The target is GldH, a gliding motility lipoprotein from Hallella, and the chain shown may be only one domain of it.

Target, GldH: MRRFLFWGVWALVMLCCCCTGNQVYDHYQNVPISGWDKADVLSYDVAALRDSGWYATDLGLRMNNMYPFLSVTMVVSQAVYHPTAAGKKEPYLQPSMVKNDTINCSLRDDNGKVKGQGIIFYQYHYHVSAMKLQQGDSLHITVRHIMKREILPGLSDIGISMRRMMK

Starting nanobody, numbered sequentially rather than by an antibody scheme: DVQLVESGGGVVQPGGSLRLSCVASGYTFSIVLMGWYRQAPGKEREKVAHIFRDGDTDYADSAKGRFTISRDESKNTVYLQMNSLRPEDTAAYYCRAKTAFPGSDYWGQGTLVTVSS

The structures and the binding outcomes described here are all computational predictions; none of them was measured.

The first design carried R53F/G103N, one mutation in CDR2 and one in CDR3, and versus the starting nanobody it was probably a much weaker binder. R53 had used its side chain to hydrogen-bond the backbone of the target's S77 and H140, and also the H140 side chain. G103 had no steady contact with the target. The model could not place the variant reliably, so its new contacts can't be read. Phenylalanine cannot make arginine's hydrogen bonds, which may have contributed, but the two mutations came together and either could be to blame. The starting nanobody remained the working design.

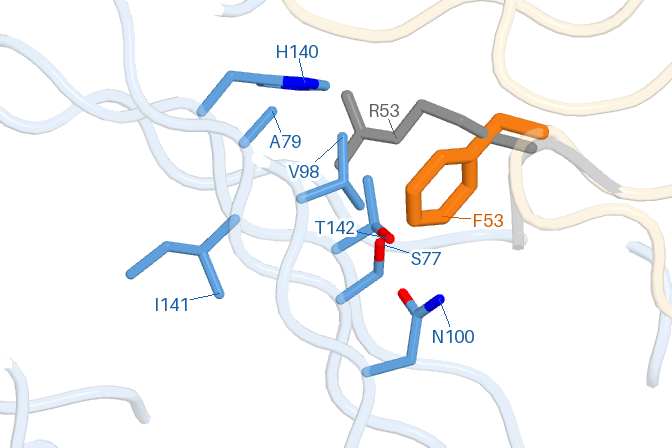
R53F, with the old side chain in gray, the new one in orange and target residues in blue, including S77, H140 and T142; the variant is laid onto the earlier design's pose. In every panel, a dashed line is a polar contact in that particular model; a bond that most other predictions lack is treated as absent in the text.

The next design was S104A, in CDR3, and the mutation was predicted to destabilize the complex with the target severely. Neither the serine nor the alanine touched the target steadily. Elsewhere the binder even picked up contacts, Y27 against the target's P91 and F101 against its D45. The contacts therefore don't explain the drop, and the working design stayed as it was.

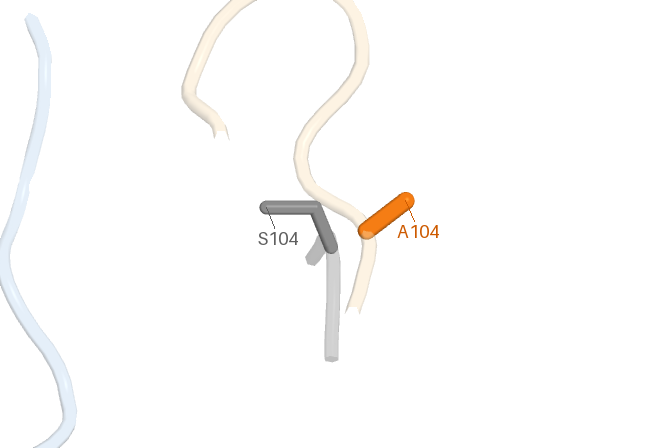
S104A in CDR3, where no target residue is close enough to be drawn.

Then came V32W, in CDR1. In this variant the bond with the target was predicted to be much weaker than in the working design. V32 had sat against the target's V41 and T142, a small aliphatic side chain among modest neighbors. With tryptophan there, the model gave no trustworthy placement. The likeliest reason is size: the much larger indole may not fit where valine did. The valine was kept.

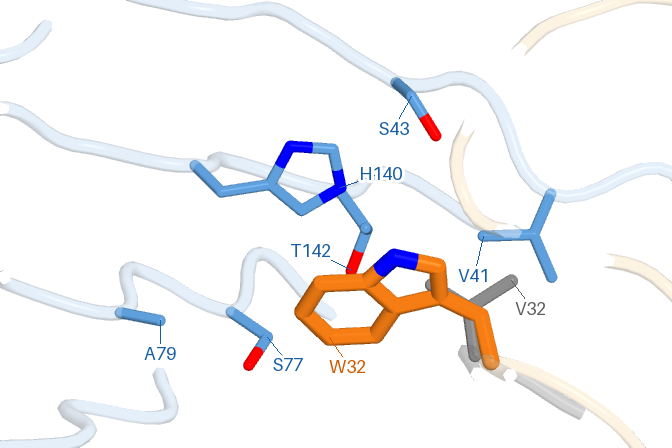
V32W in CDR1, with target residues including V41, H140 and T142.

D56G, in CDR2, followed, and versus the working design this variant was probably a much stronger binder. That is surprising on the contacts alone. D56 had formed a salt bridge with the target's R144, while G56 only grazed that arginine. R53 gained a hydrogen bond to S77, but this hardly seems enough to account for so large a gain. D54 still paired with R144, so the second aspartate may have been largely redundant. D56G was carried forward as the new working design.

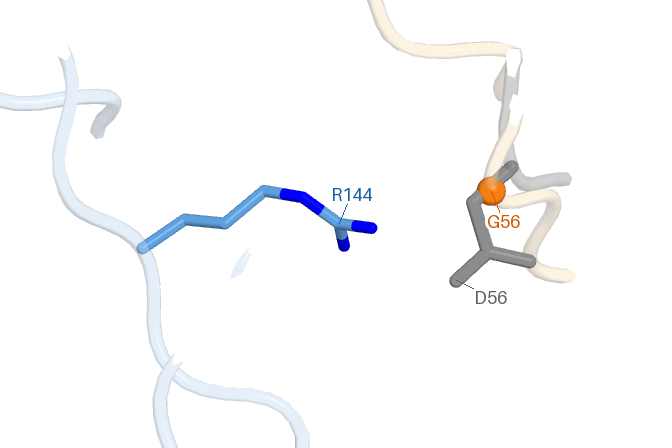
D56G in CDR2, with target residue R144.

Built on that, the next design was L33W/G56A, and the pair was predicted to destabilize the complex with the target badly. L33, in CDR1, had rested against the target's A39, and G56 had made only slight contact with R144. Neither replacement could be placed with confidence. Tryptophan's bulk at position 33 is a plausible cause, but the pair doesn't separate it from the alanine at 56. Neither mutation was kept.

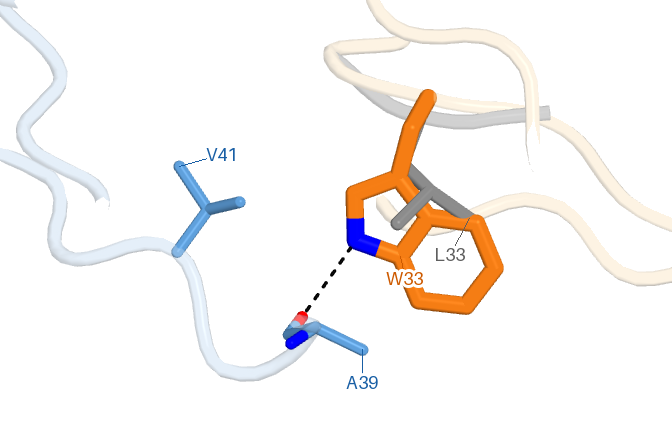
L33W in CDR1, with target residues A39 and V41.

In the F52Y/A100G variant, the bond with the target was predicted to be about as strong as in the working design. F52, in CDR2, lay against the target's V41 and R144, and Y52 did the same, as might be expected of two aromatic rings of similar shape. In CDR3, A100 gave up its contact with H140, while G100 made a backbone hydrogen bond to S43. Y27 moved from L93 to P91. With no clear gain, the working design was unchanged.

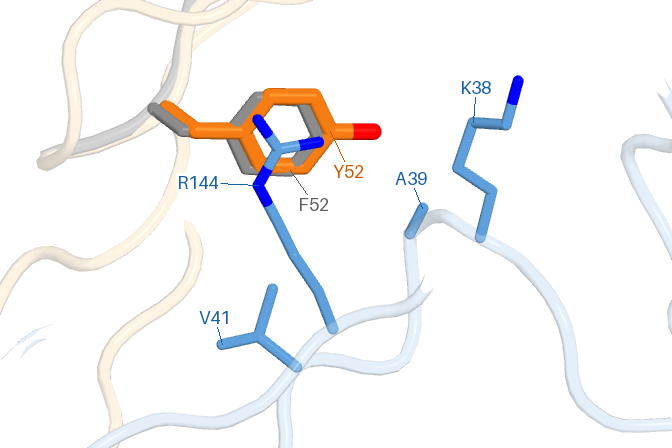
F52Y in CDR2, with target residues K38, A39, V41 and R144.

Next was Y27F/G56I, and versus the working design it was probably the weaker binder. Y27, in CDR1, had leaned on the target's L93; F27 made only marginal contact, with E90. I56 brushed V75 and R144, little more than glycine had managed. The lost contact at position 27 fits the result, although the isoleucine may share the blame. Both mutations were dropped.

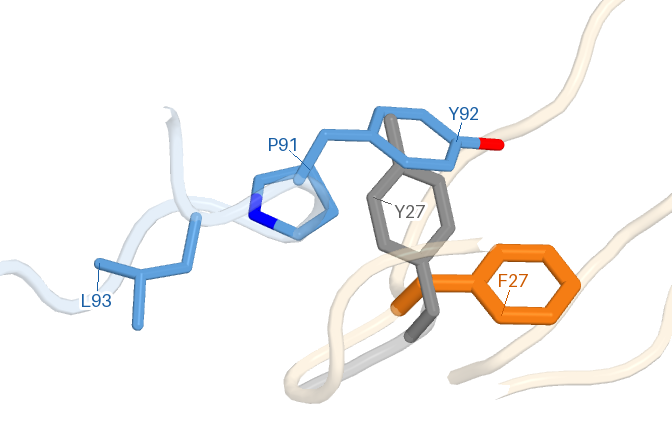
Y27F in CDR1, with target residues P91, Y92 and L93.

Y27W/R53G was predicted to leave the complex with the target about as stable as before. W27 found no steady contact, and G53 lost all of the arginine's hydrogen bonds to S77 and H140. D54 also let go of N100, and A100 of H140, while K98 in CDR3 settled against A39. One reading is that the hydrogen bonds of R53 had been worth little overall, though a compensating effect from the tryptophan can't be excluded. The working design stood.

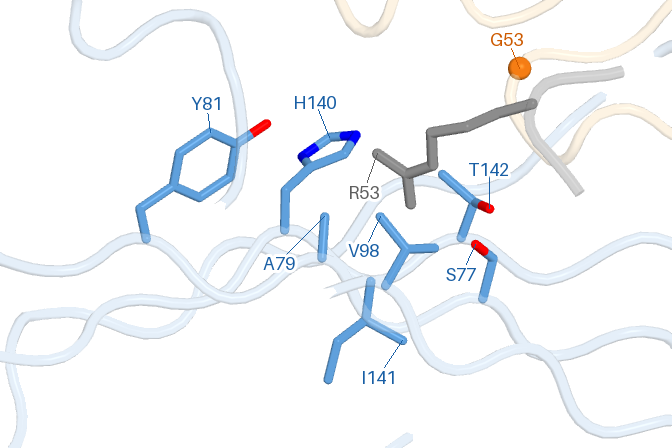
R53G in CDR2, with target residues including S77, A79, H140 and T142.

In the D58Y variant, the bond with the target was predicted to be much weaker than in the working design. D58, at the end of CDR2, had formed a salt bridge with the target's K38 despite sitting near the like-charged E150. Y58 lay against both residues and hydrogen-bonded E150, and K47 gained a salt bridge with D37. Y27 and L33, however, lost their contacts with L93 and A39. Tyrosine carries no charge to pair with K38, which may matter more than the contacts it gained. The aspartate was retained.

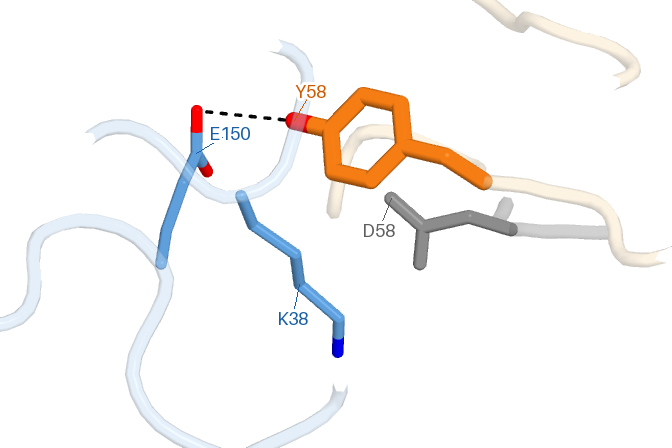
D58Y in CDR2, with target residues K38 and E150.

L33A/F52Y came next, and versus the working design it was probably the weaker binder. Y52 kept its contacts with V41 and R144 and added A39, while A33 only grazed V41 and no longer rested on A39. F52Y had also been part of a design predicted to hold level, so the likelier culprit is the shortened side chain at 33, which offers less nonpolar surface. The working design did not change.

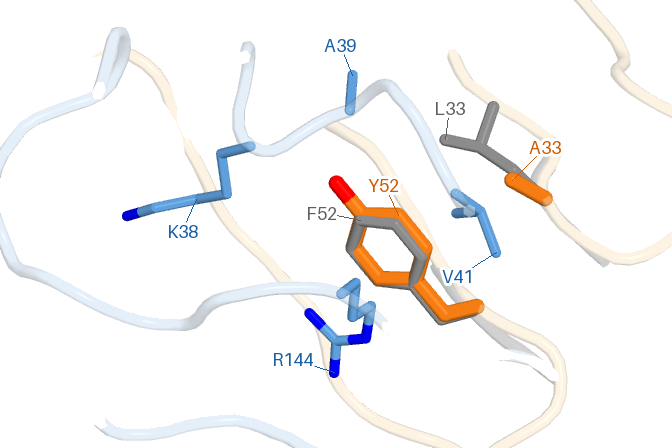
F52Y alongside L33A, with target residues K38, A39, V41 and R144.

G56N/R96Q was predicted to destabilize the complex with the target strongly. N56 made only slight contact with V75 and R144. In CDR3, R96 had lightly touched A39, and Q96 lost even that. These are small changes for so large a drop, and the contacts don't explain it or show which mutation was responsible. Glycine and arginine both stayed.

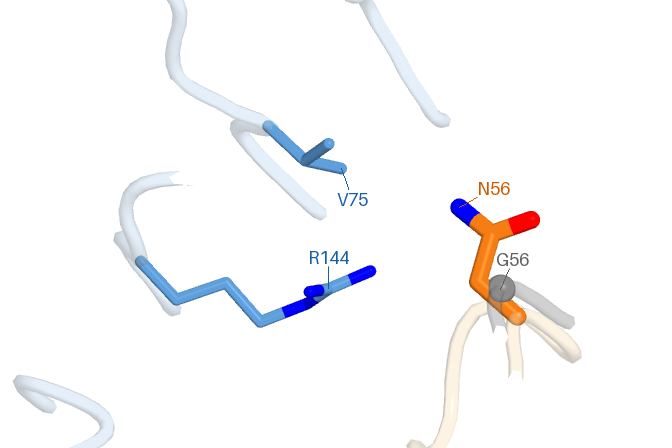
G56N in CDR2, with target residues V75 and R144.

In the F52Y/R53F variant, the bond with the target was predicted to be stronger than in the working design. Y52 held the same contacts with V41 and R144. F53 exchanged the arginine's hydrogen bonds for contact with A79, H140 and T142, and Y27 now lay against P91 and Y92, with a backbone hydrogen bond to Y92. An aromatic ring probably suits the mostly uncharged surface under position 53. R53F had appeared earlier beside G103N in a design that fared badly, but that one still had D56, so the two cases aren't directly comparable. Both CDR2 mutations were carried forward together, and the credit can't be divided between them.

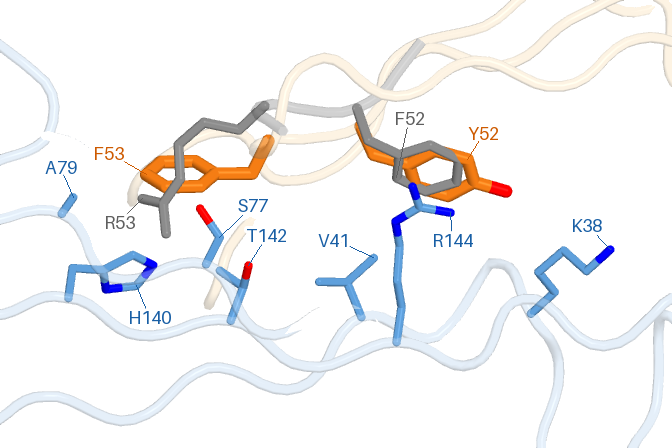
R53F and F52Y in CDR2, with target residues including V41, A79, H140, T142 and R144.

D54K followed, also in CDR2, and versus the new working design this variant was probably a much weaker binder. D54 had formed a salt bridge with the target's R144, a backbone hydrogen bond to N100 and a contact with V75. The lysine variant could not be placed reliably. Reversing the charge sets lysine against arginine, so attraction would become repulsion. The aspartate stayed.

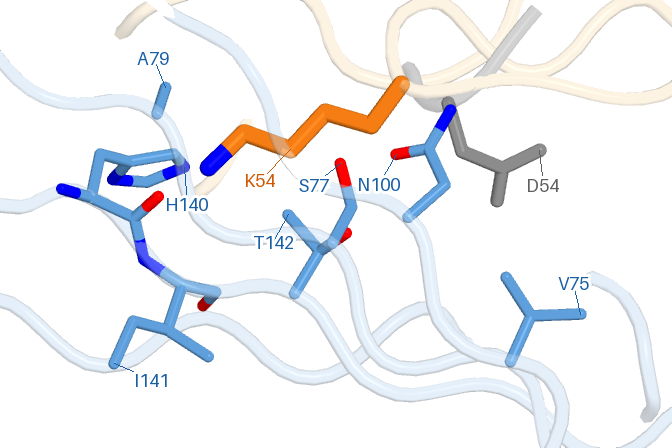
D54K in CDR2, laid onto the earlier design's pose, with target residues including V75, N100 and H140.

The next design, L33F/D58G, was predicted to destabilize the complex with the target greatly. F33 still rested on A39, and G58 lost the slight contact that D58 had kept with K38. Y52 gained a side-chain hydrogen bond to the backbone of K38, but F53 lost A79 and H140, and Y27 lost its backbone hydrogen bond to Y92. The losses around F53 fit a weaker complex, though which mutation caused them is unclear. Neither was adopted.

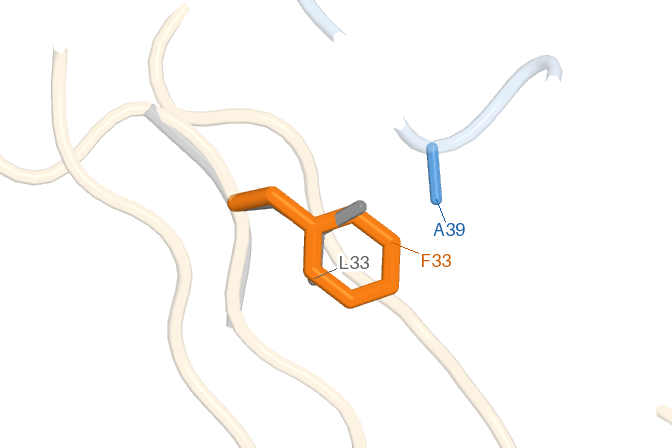
L33F in CDR1, with target residue A39.

In the T28D variant, the bond with the target was predicted to be weaker than in the working design. Position 28, in CDR1, only skimmed P91 with either side chain. Next to it, though, Y27 lost its backbone hydrogen bond to Y92, and D58 came close to the like-charged E150. A negative charge beside a proline has no partner there, which may be part of the reason. The threonine was kept.

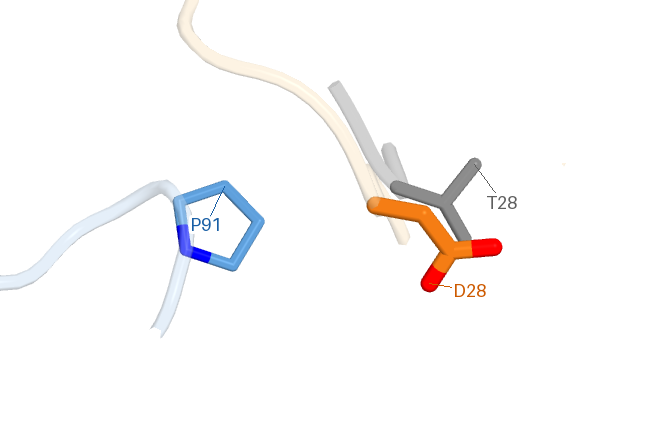
T28D in CDR1, with target residue P91.

L33Y/F53R came next, and versus the working design it was probably a much weaker binder. R53 regained hydrogen bonds to S77 and H140, added one to T142 and lay against V98. Meanwhile Y33 only skimmed A39 and V41, the whole pose shifted, and Y27 lost both its contacts with Y92. Extra hydrogen bonds evidently did not make up for the rest in the prediction, though the two mutations can't be separated. The working design was unchanged.

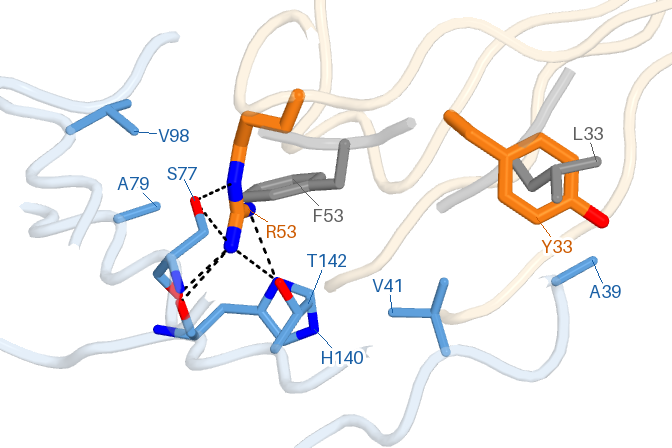
F53R alongside L33Y, with target residues including A39, V41, S77, H140 and T142.

F29V/L33K, both in CDR1, was predicted to destabilize the complex with the target severely. F29 had only grazed P91, while L33 had rested on A39. The model could not settle on a placement for the variant. Lysine puts a charge where a nonpolar side chain had met an alanine, which is a reasonable suspect, but the loss of the phenylalanine ring may also have counted. Neither mutation was kept.

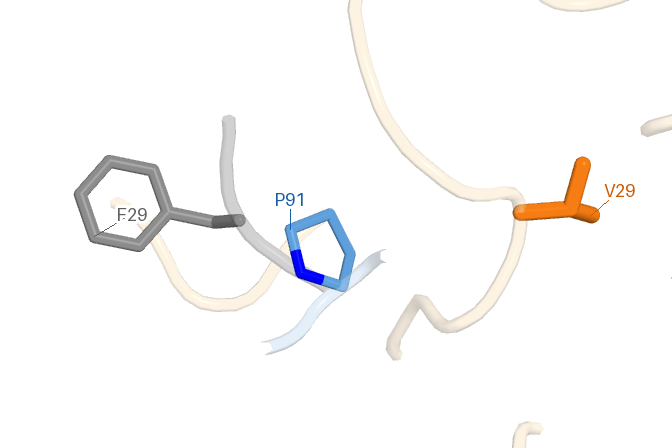
F29V in CDR1, laid onto the earlier design's pose, with target residue P91.

The overall best was therefore the working design carrying D56G, F52Y and R53F, predicted to bind far better than the starting nanobody, with a confidently modelled interface.

Final design: DVQLVESGGGVVQPGGSLRLSCVASGYTFSIVLMGWYRQAPGKEREKVAHIYFDGGTDYADSAKGRFTISRDESKNTVYLQMNSLRPEDTAAYYCRAKTAFPGSDYWGQGTLVTVSS

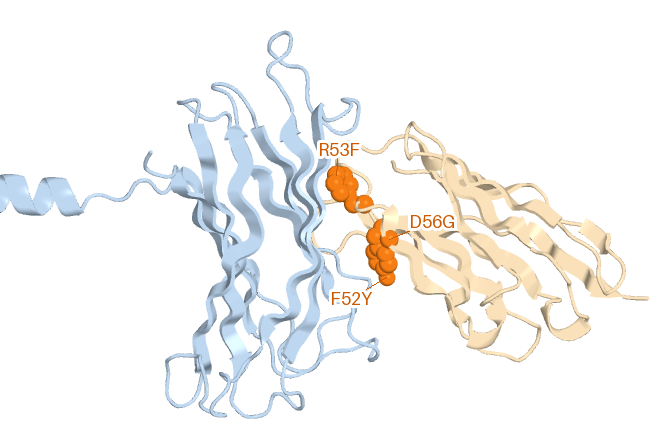
The whole final complex, with the target in pale blue, the binder in pale orange and the side chains that differ from the start as orange spheres.

For this face of GldH, the predictions favor a CDR2 that combines aromatic rings with well-placed negative charge. Position 52 wants an aromatic ring against V41 and R144, and either phenylalanine or tyrosine seems to serve. Phenylalanine at 53 looks good over A79, H140 and T142 when paired with Y52, though it was never judged alone. D54 should stay acidic to face R144, while position 56 is best left as glycine: aspartate was predicted to be clearly worse there, and alanine, isoleucine and asparagine appeared only in weaker designs, always with a second mutation. D58 is also worth keeping, since tyrosine did badly by itself and glycine did badly in company.

In CDR1, the predictions favor a small aliphatic residue at 32, against V41, and leucine at 33, against A39. Every replacement at 33, whether larger, smaller or charged, came with a weaker prediction, though always alongside another mutation. Tyrosine at 27 makes useful contacts with P91 and Y92, but the evidence for needing it is mixed. K47 and K98 pair with the acidic E150 and D40 in the final model; neither was varied, so keeping them is simply prudent. The things to avoid are bulk at 32, a positive charge at 54, a negative one at 28, and the assumption that a residue without contacts is free to change, as S104 shows.